Student: The target is a RiboL-PSP-HEPN domain-containing protein from Bacteroidota, and the sequence may be only one domain of it. The binder is a minibinder of 71 residues.

Target sequence: MNNQTAQILANECDDDLARIEKIIDVLTNTNPAVPFLTKYSIIKACGTLEQCFKIIISDFCTHNQNSQTKKFIDITFRESSINPNIDNIHKSLSRFDSTWNNTFKNLLRADPNIHRIKSSISSLNNARNQFAHGGNPGVTFNDVKDYFDDAKIIIDYIDQSVK

Starting binder: DDFDFDDDDDDDDDDDDEQERKLRVVMILIQDLFMNDKNVDKDEKKDLLSKIEKPIRKFFRKKRRKKRRKK

Folding the sequences together gives this model.
């Protein structure tokens, strides 16, 4: 991965998910803490995807730029709240450079697991949105691990696309 | 509020020591998760931590065995 900050964030999320897994292994899946640990893992995974997505784009756009440009990009994009679903990723890439979105489309279209990856990103975003509205999605902790593995594929495709 | 039950006793119950070790490991992992977290706002973090820690401590209390002095 070209963006090292995004790589660090993705690795930190992997480490946090591994810590949560160890906790759940000790408690077993029936402990009342497990749904809240799962909720936290969803927030962490979805938030990491969003931050990596925004950091890859904003670091590229601010590299060797004056402080005024960096401030504008930071306030309007890096610090904004964007649900990291596939449609919003397409829209954001296109708004900066249509060739970035074309590259991203081609990478995703060439992936033999495209349908699983799209489903994982949708499920991750839906689970986070349900928790934000007081819902209780039927997502397990192991599902979150699988969703984040697919989120890392998306992060890597974004990183390859921003040139 | 509780004193050590066996100040003079060398009782070594591997099950009780294992549960104490597991509790320490779990609480350290939870602390590490939330000390460095940037994804959850301050109020939500406090709420989640409370809802996670209470059931964990209760779980280990139920598993804890009373240490025995050697009979």
């Amino acid at each position: 991965m070209n963006n090292q900050t995004a790589q660090i964030l993705a690795n930190e999320c992997d480490d946090d998910l591994a810590r949560i897994e160890k906790i759940i292994d000790v408690l077993t899946n029936t402990n009342p803490a497990v749904p809240f640990l799962t909720k936290y893992s969803i927030i962490k995974a979805c938030g990491t995807l969003e931050q990596c997505f925004k950091i890859i784009i904003s670091d590229f756009c601010t590299h060797n730029q004056n402080s005024q440009t960096k401030k504008f990009i930071d306030i309007t994009f890096r610090e904004s709240s964007i649900n990291p679903n596939i449609d919003n990723i397409h829209k954001s890439l296109s708004r900066f450079d249509s060739t970035w979105n074309n590259t991203f489309k081609n990478l995703l279209r060439a992936d033999p697991n495209i349908h699983r990856i799209k489903s994982s990103i949708s499920s991750l975003n839906n689970a986070r949105n349900q928790f934000a509205h007081g819902g209780n999605p039927g997502v397990t902790f192991n599902d979150v691990k699988d969703y984040f593995d697919d989120a890392k594929i998306i992060i890597d495709y974004i990183d390859q696309s921003v040139k | 509020d509780d004193f050590d039950f066996d100040d003079d006793d060398d009782d070594d119950d591997d099950d009780d020591d294992e549960q104490e070790r597991k509790l320490r490991v779990v609480m350290i992992l939870i602390q590490d998760l939330f000390m460095n977290d940037k994804n959850v706002d301050k109020d939500e973090k406090k709420d989640l931590l409370s809802k996670i820690e209470k059931p964990i401590r209760k779980f280990f209390r139920k598993k804890r065995r009373k240490k025995r002095r050697k009979k």

What does the site look like?

Tutor: It is mostly helical, with a short loop at Asn31 and Pro32. Greasy target residues dominate: Ile20, Ile23, Val26, Leu27, Ala33, Phe36, Leu37 and Ile43, with Tyr40 among them. Charged residues sit around these, notably Asp16, Arg19, Lys39 and Lys44. The binder meets them with two helices and the loop between. Its first helix uses Val26, Leu29, Leu33 and Phe34, the loop uses Asp37, Asn39 and Val40, and the second helix runs from Glu44 through Leu48, Lys51, Ile52, Pro55 and Ile56 to Phe59.

Student: How firmly are the contacts and outcomes known?

Tutor: Both come from computation: the structures are models, the binding outcomes are estimates drawn from them, and nothing has been measured in a laboratory.

Student: Let's start with Pro55Tyr, in the second helix. What does the proline do?

Tutor: The binder's Pro55 rests against the target's Pro32 and Ala33. The mutant is predicted to bind worse, so the starting design stays the best design so far. Tyr55 keeps both contacts and adds Phe36, while the binder's Asn39 gains a hydrogen bond to the target's Thr48. The contacts don't explain the loss.

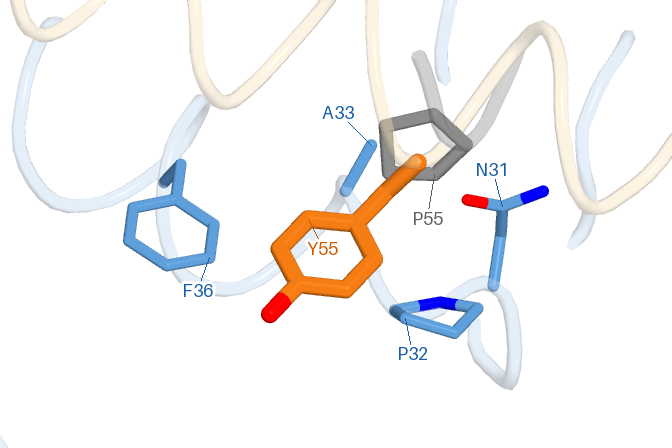
Pro55Tyr near target residues Asn31, Pro32, Ala33 and Phe36, with the old side chain in gray, the new one in orange and the target's residues in blue. These views use one predicted model apiece and draw its polar contacts as dashes; the discussion ignores those that don't recur across predictions.

Student: What about Ile52Phe, one turn earlier in that helix?

Tutor: Ile52 sits against the target's Phe36 and Leu37. Predicted binding is far weaker with phenylalanine, and the mutation is not kept. The model no longer places the binder reliably, so no new contacts can be read. Phenylalanine is just as greasy but larger, so a likely reason is that this spot lacks room for the ring.

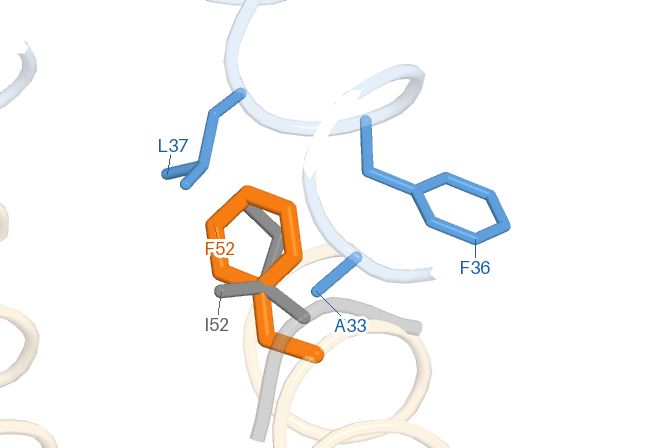
Ile52Phe beside target residues Ala33, Phe36 and Leu37.

Student: And Leu33Pro, in the first helix?

Tutor: Leu33 touches the target's Asp16, Arg19, Ile20 and Tyr40, and its backbone hydrogen-bonds to Tyr40. The proline mutant is a poorer predicted binder, so the starting design still leads. The binder shifts, and Pro33 has no lasting contact with the target. Contacts made by the binder's Val26, Leu29 and Asp37 are lost too. Proline fits poorly inside a helix, which probably disturbs more than this one position.

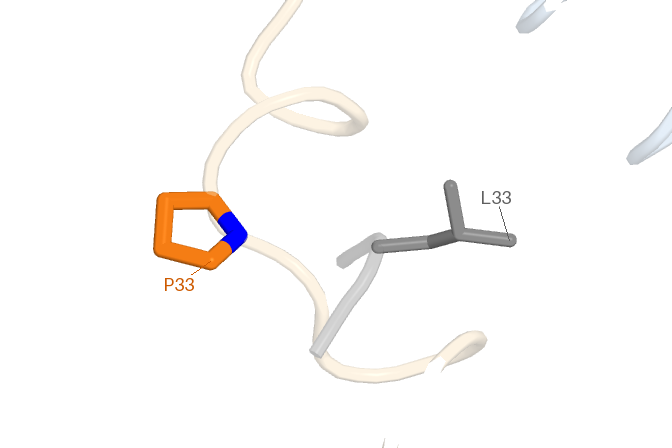
Leu33Pro, with the old binder laid onto the new pose and no target residue close enough to be drawn.

Student: Next is Ile56Glu, further along the second helix.

Tutor: Ile56 presses on the target's Leu27 and Ala33. With glutamate, the design is predicted to bind far worse, and it is set aside. Again the binder has no reliable modelled position. The likely reason is charge: a glutamate gains nothing from greasy neighbours and loses its contact with water if buried among them.

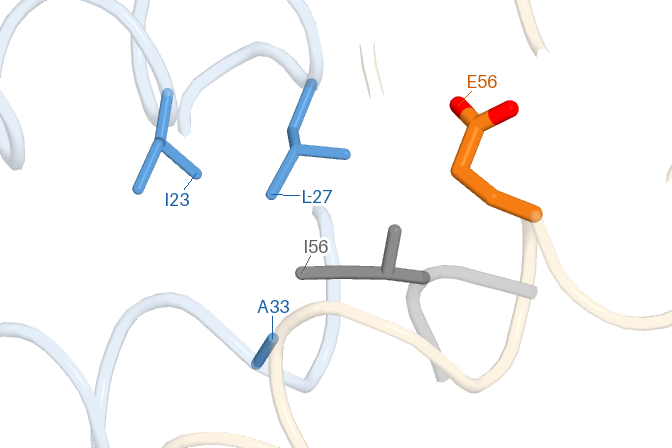
Ile56Glu laid onto the earlier design's pose, near target residues Ile23, Leu27 and Ala33.

Student: Lys51Asn keeps a polar residue in the second helix. What does Lys51 touch?

Tutor: It lies against the target's Phe36. Predicted binding is weaker for the mutant, so Lys51 stays. Asn51 still touches Phe36, but it is shorter and uncharged. Perhaps the long lysine chain covers the ring better while its charged end stays in water.

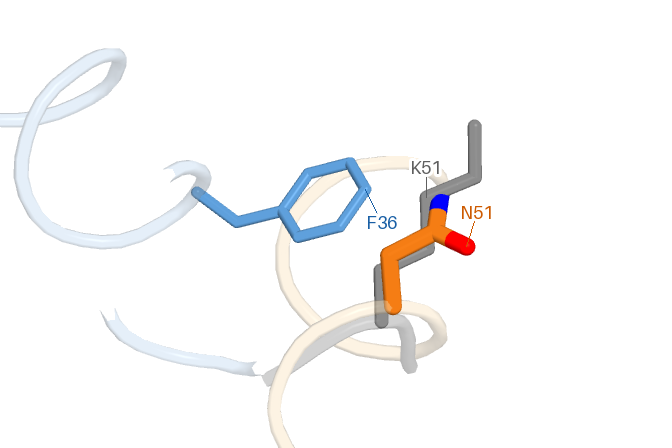
Lys51Asn beside the target's Phe36.

Student: Now the loop: Asn39Ile.

Tutor: Asn39 hydrogen-bonds to the target's Lys44 and rests against it. Replacing it with isoleucine gives a far better predicted binder, and this mutant becomes the best design so far. Ile39 touches Lys44, Gly47 and Gln51. Nearby, the binder's Asp32 now meets Arg19 and Val40 meets Lys44, while Asp37 leaves Tyr40 and comes near Asp16, a like charge. The likely gain is wider nonpolar contact, worth more here than the lost hydrogen bond.

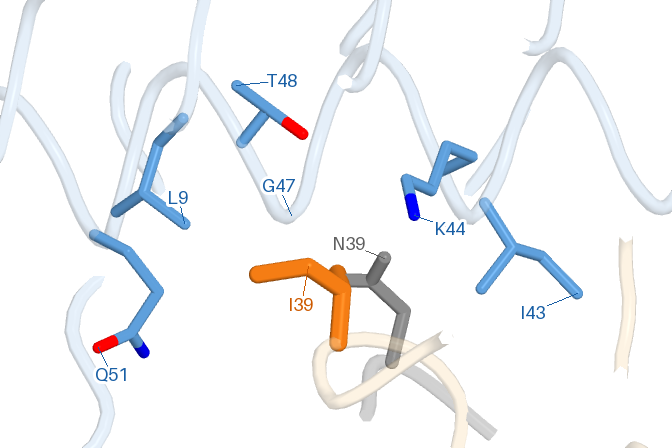
Asn39Ile near target residues Leu9, Ile43, Lys44, Gly47, Thr48 and Gln51.

Student: With Ile39 in place, what about Ile56Met?

Tutor: Ile56 still touches Leu27 and Ala33. The methionine mutant is predicted to bind far worse, so Ile56 is retained. Met56 keeps Leu27 but loses Ala33, and a new hydrogen bond from the binder's Asp37 to Tyr40 does not make up for it. Being nonpolar is evidently not enough; methionine's longer, more flexible chain may fill this spot less well.

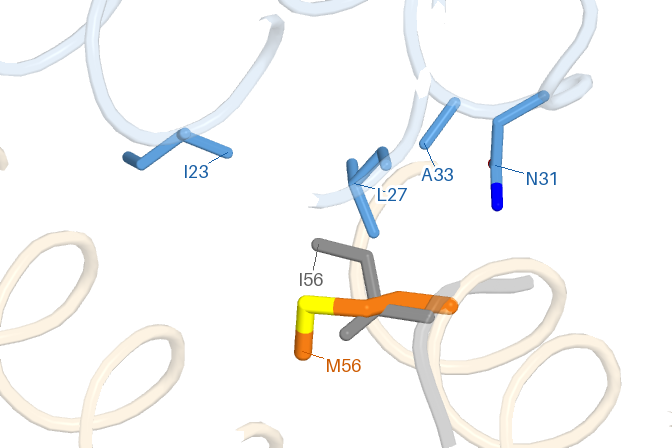
Ile56Met near target residues Ile23, Leu27, Asn31 and Ala33.

Student: Does Pro55Tyr behave differently on the Ile39 background?

Tutor: Pro55 has the same partners as before, Pro32 and Ala33. This time predicted binding is about unchanged, so the mutation isn't carried forward. Tyr55 again adds Phe36 to those two. The extra contact brings no predicted benefit on either background, and the contacts don't show why the penalty has gone.

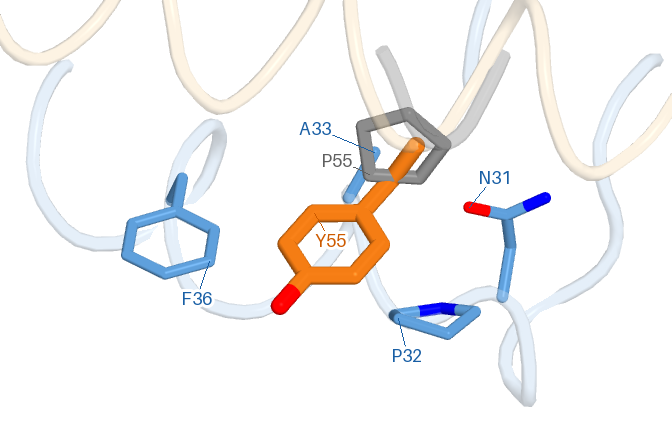
Pro55Tyr on the Ile39 background, near target residues Asn31, Pro32, Ala33 and Phe36.

Student: Leu33Tyr puts an aromatic ring in the first helix. What is there to lose?

Tutor: Leu33 now touches the target's Asp16, Ile20 and Tyr40, with its backbone hydrogen bond to Tyr40 intact. The tyrosine mutant is a far poorer predicted binder, and the Ile39 design remains the best. Tyr33 keeps Asp16 and Tyr40 but loses Ile20 and the backbone bond. The binder's Ile30 gains Ile23, while Asp32 loses Arg19. Tyrosine is bulkier and more polar than leucine, which probably suits this greasy contact less.

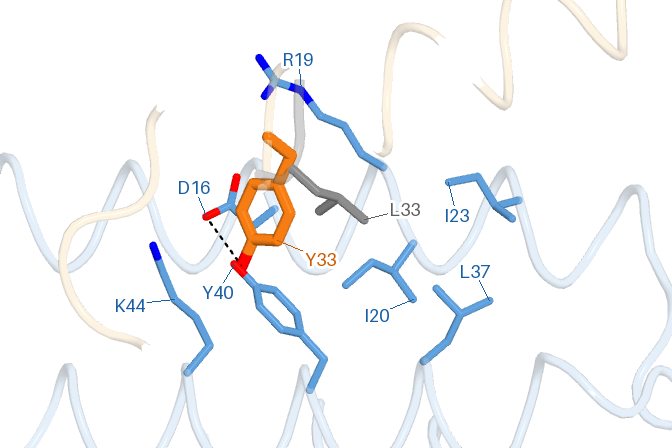
Leu33Tyr near target residues Asp16, Arg19, Ile20, Ile23, Leu37, Tyr40 and Lys44.

Student: Leu29Ile is a much subtler swap, one turn earlier.

Tutor: Leu29 rests on the target's Arg19 and Ile23. The mutant is predicted to bind better, so Leu29Ile joins Asn39Ile in the best design so far. Ile29 touches the same two residues. Around it, the binder's Asp32 forms a salt bridge with Arg19, Ile30 reaches Ile23 and Lys45 reaches Tyr40, though the binder's Lys22 and Val26 both lose the target's Val26. The new salt bridge may help, but the contacts don't settle it.

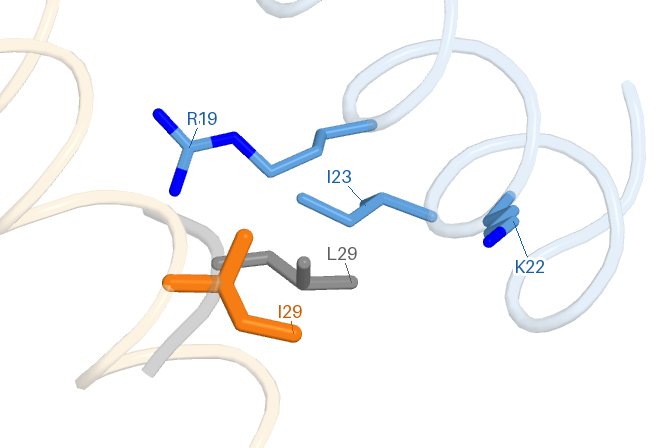
Leu29Ile near target residues Arg19, Lys22 and Ile23.

Student: What about Lys54Tyr, in the second helix?

Tutor: Lys54 has no lasting contact with the target. The mutant's predicted binding is much the same, so the best design doesn't change. Tyr54 makes no lasting contact either, which fits a position facing away from the interface.

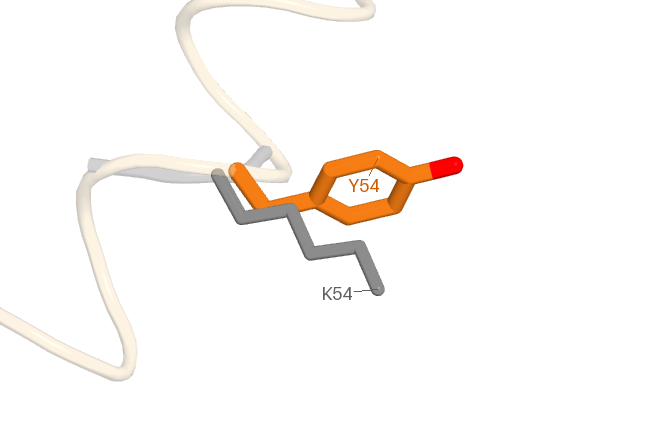
Lys54Tyr, with no target residue close enough to be drawn.

Student: And Asp1Phe, at the very start of the chain?

Tutor: Asp1 is also clear of the target. Phenylalanine makes no real difference to predicted binding, and the design stays as it was. Phe1 finds no lasting partner, so its greasy ring has nothing on the target to work with.

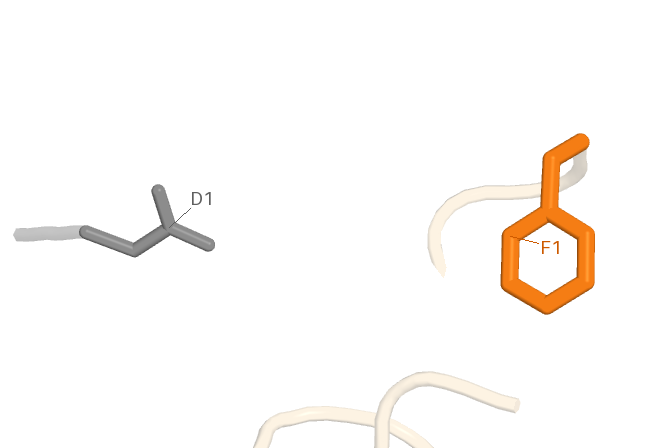
Asp1Phe, with the old binder laid onto the new pose and no target residue close enough to be drawn.

Student: Asp37Gln removes a charge from the loop. Isn't Asp37 close to the target's Asp16?

Tutor: It is, and those like charges should repel, but Asp37 also forms a salt bridge with the target's Lys44. The glutamine mutant is predicted to bind far worse, so Asp37 stays. Gln37 keeps only a hydrogen bond to Lys44. Leu33's backbone bond to Tyr40 returns and Ile39 gains Thr48, while Lys45 loses Tyr40. The likely reason is that attraction to Lys44 outweighs the repulsion from Asp16.

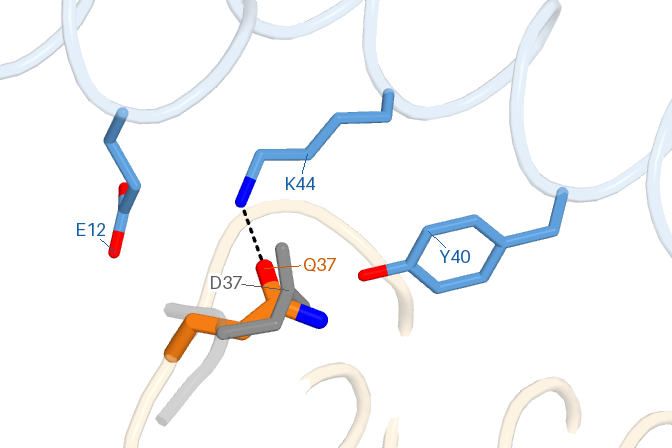
Asp37Gln near target residues Glu12, Tyr40 and Lys44.

Student: Glu44Ile also swaps out a negative charge, at the start of the second helix.

Tutor: Glu44 forms a salt bridge with the target's Lys39 and touches Ile43. Here predicted binding hardly moves, and Glu44 is kept. Ile44 only grazes Ile43, and the binder's Asp37 gains Tyr40. The Lys39 salt bridge therefore seems to contribute little overall, perhaps because it is exposed to water.

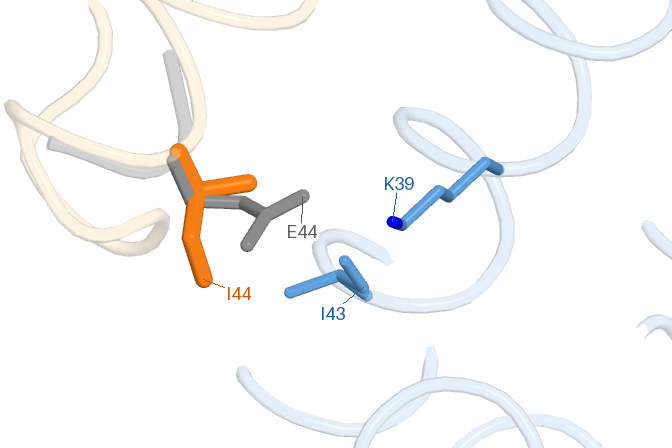
Glu44Ile near target residues Lys39 and Ile43.

Student: Leu33Ile returns to the first helix, with a side chain of similar size.

Tutor: In the current best, Leu33 touches Asp16, Arg19 and Ile20. The isoleucine mutant is about equal as a predicted binder, so nothing is carried forward. Ile33 holds Asp16 and Arg19 and exchanges Ile20 for Tyr40, which the binder's Asp37 also touches. The two side chains are alike in size and greasiness, which probably explains the tie.

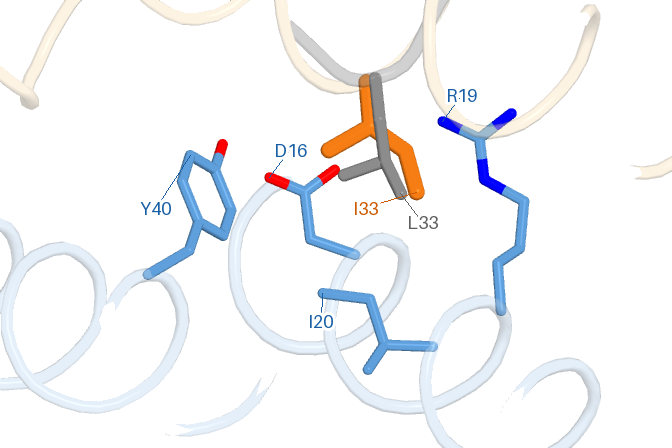
Leu33Ile near target residues Asp16, Arg19, Ile20 and Tyr40.

Student: If Lys51 lies on Phe36, what does a greasy Lys51Ile do?

Tutor: Phe36 is still the only target residue Lys51 touches. Predicted binding is far weaker with isoleucine, so the lysine stays. Ile51 touches Phe36 and Lys39, yet contacts elsewhere disappear: the binder's Val26 with Ile23, Ile29 with Arg19 and Ile52 with Leu37. As with asparagine, the long charged chain is gone, and that may be what matters.

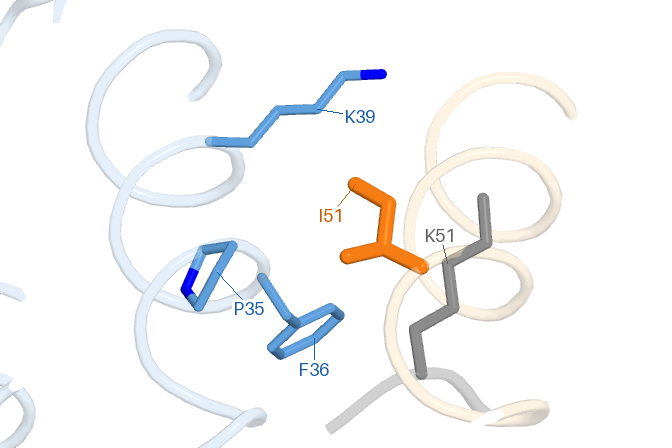
Lys51Ile near target residues Pro35, Phe36 and Lys39.

Student: Phe59Val trims a ring near the end of the second helix.

Tutor: Phe59 covers the target's Leu27. The valine mutant is a poorer predicted binder, and Phe59 is kept. Val59 has no lasting contact, and the neighbouring Phe60 loses the target's Val26. The binder's Val26 regains that residue and Asp37 hydrogen-bonds to Tyr40, without making up the difference. Valine is probably too small to reach Leu27.

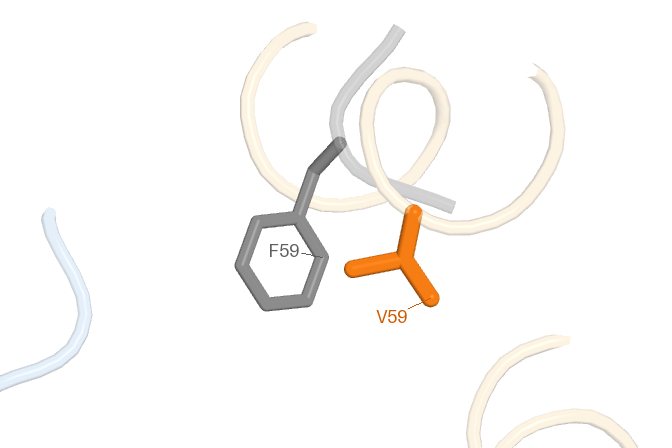
Phe59Val, with the old binder laid onto the new pose and no target residue close enough to be drawn.

Student: Phe34Met removes a ring from the first helix.

Tutor: Phe34 rests on the target's Tyr40. The swap leaves predicted binding about level, so Phe34 remains. Met34 touches Tyr40 as well, which suggests that a large nonpolar side chain is enough here and an aromatic one isn't essential.

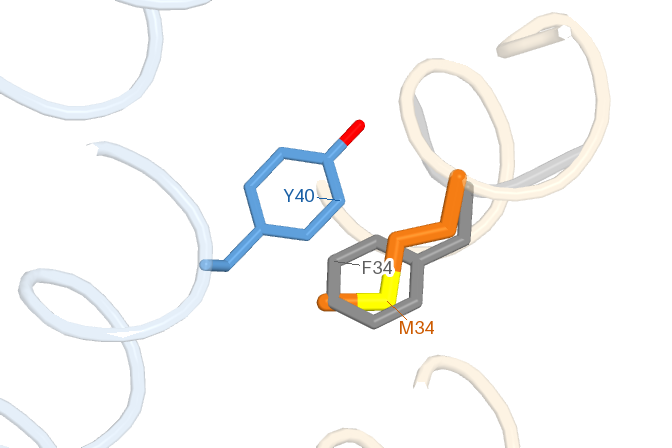
Phe34Met beside the target's Tyr40.

Student: And Lys51Leu?

Tutor: Lys51 again starts on Phe36. The leucine mutant is predicted to bind far worse and is not adopted. The binder shifts: Leu51 leaves Phe36 for Lys39, Ile30 moves from Ile23 to Phe36, and Leu48 reaches Phe131. The binder's Val26 loses Ile23 and Ile29 loses Arg19. Like isoleucine, leucine lacks lysine's charge and full length.

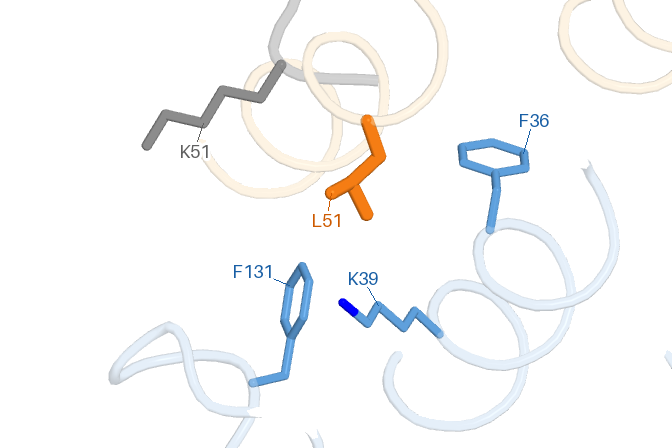
Lys51Leu, with the old binder laid onto the new pose, near target residues Phe36, Lys39 and Phe131.

Student: So which design comes out on top overall?

Tutor: The one carrying Asn39Ile + Leu29Ile, which is predicted to bind far better than the starting design.

Final binder: DDFDFDDDDDDDDDDDDEQERKLRVVMIIIQDLFMNDKIVDKDEKKDLLSKIEKPIRKFFRKKRRKKRRKK

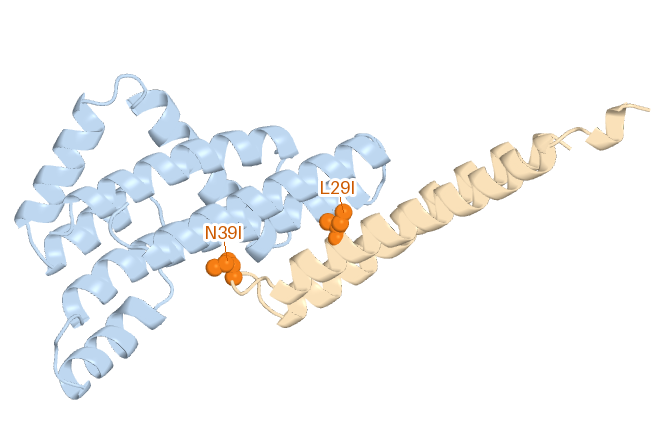
The whole final complex, with the target in pale blue, the binder in pale orange and the side chains that differ from the start as orange spheres.

Student: What does this target want from a binder?

Tutor: The predictions favor a greasy face of well-fitted side chains. In the second helix, keep isoleucine at 52 and 56 and phenylalanine at 59, facing Phe36, Leu37, Ala33 and Leu27. Avoid phenylalanine at 52, glutamate or methionine at 56, and valine at 59.

In the first helix, position 33 accepts leucine or isoleucine but not proline or tyrosine. Position 34 accepts phenylalanine or methionine against Tyr40, and isoleucine is favored over leucine at 29, for reasons that remain unclear. In the loop, isoleucine at 39 suits Lys44, Gly47 and Gln51 better than asparagine does.

Charge matters in particular places. Keep Asp37 for Lys44, and keep Lys51 over Phe36, since asparagine, isoleucine and leucine are all predicted to be worse there. Glu44 can become isoleucine at no clear cost. Tyrosine at 55 never helps, and the swaps tried at 1 and 54, away from the target, change little.

Student: So more contacts don't always mean a better design?

Tutor: Not in these predictions. Tyr55 and Ile51 each touch more of the target than the residue they replace, and neither is predicted to improve binding. Fit, and what happens to the rest of the interface, seem to count as well.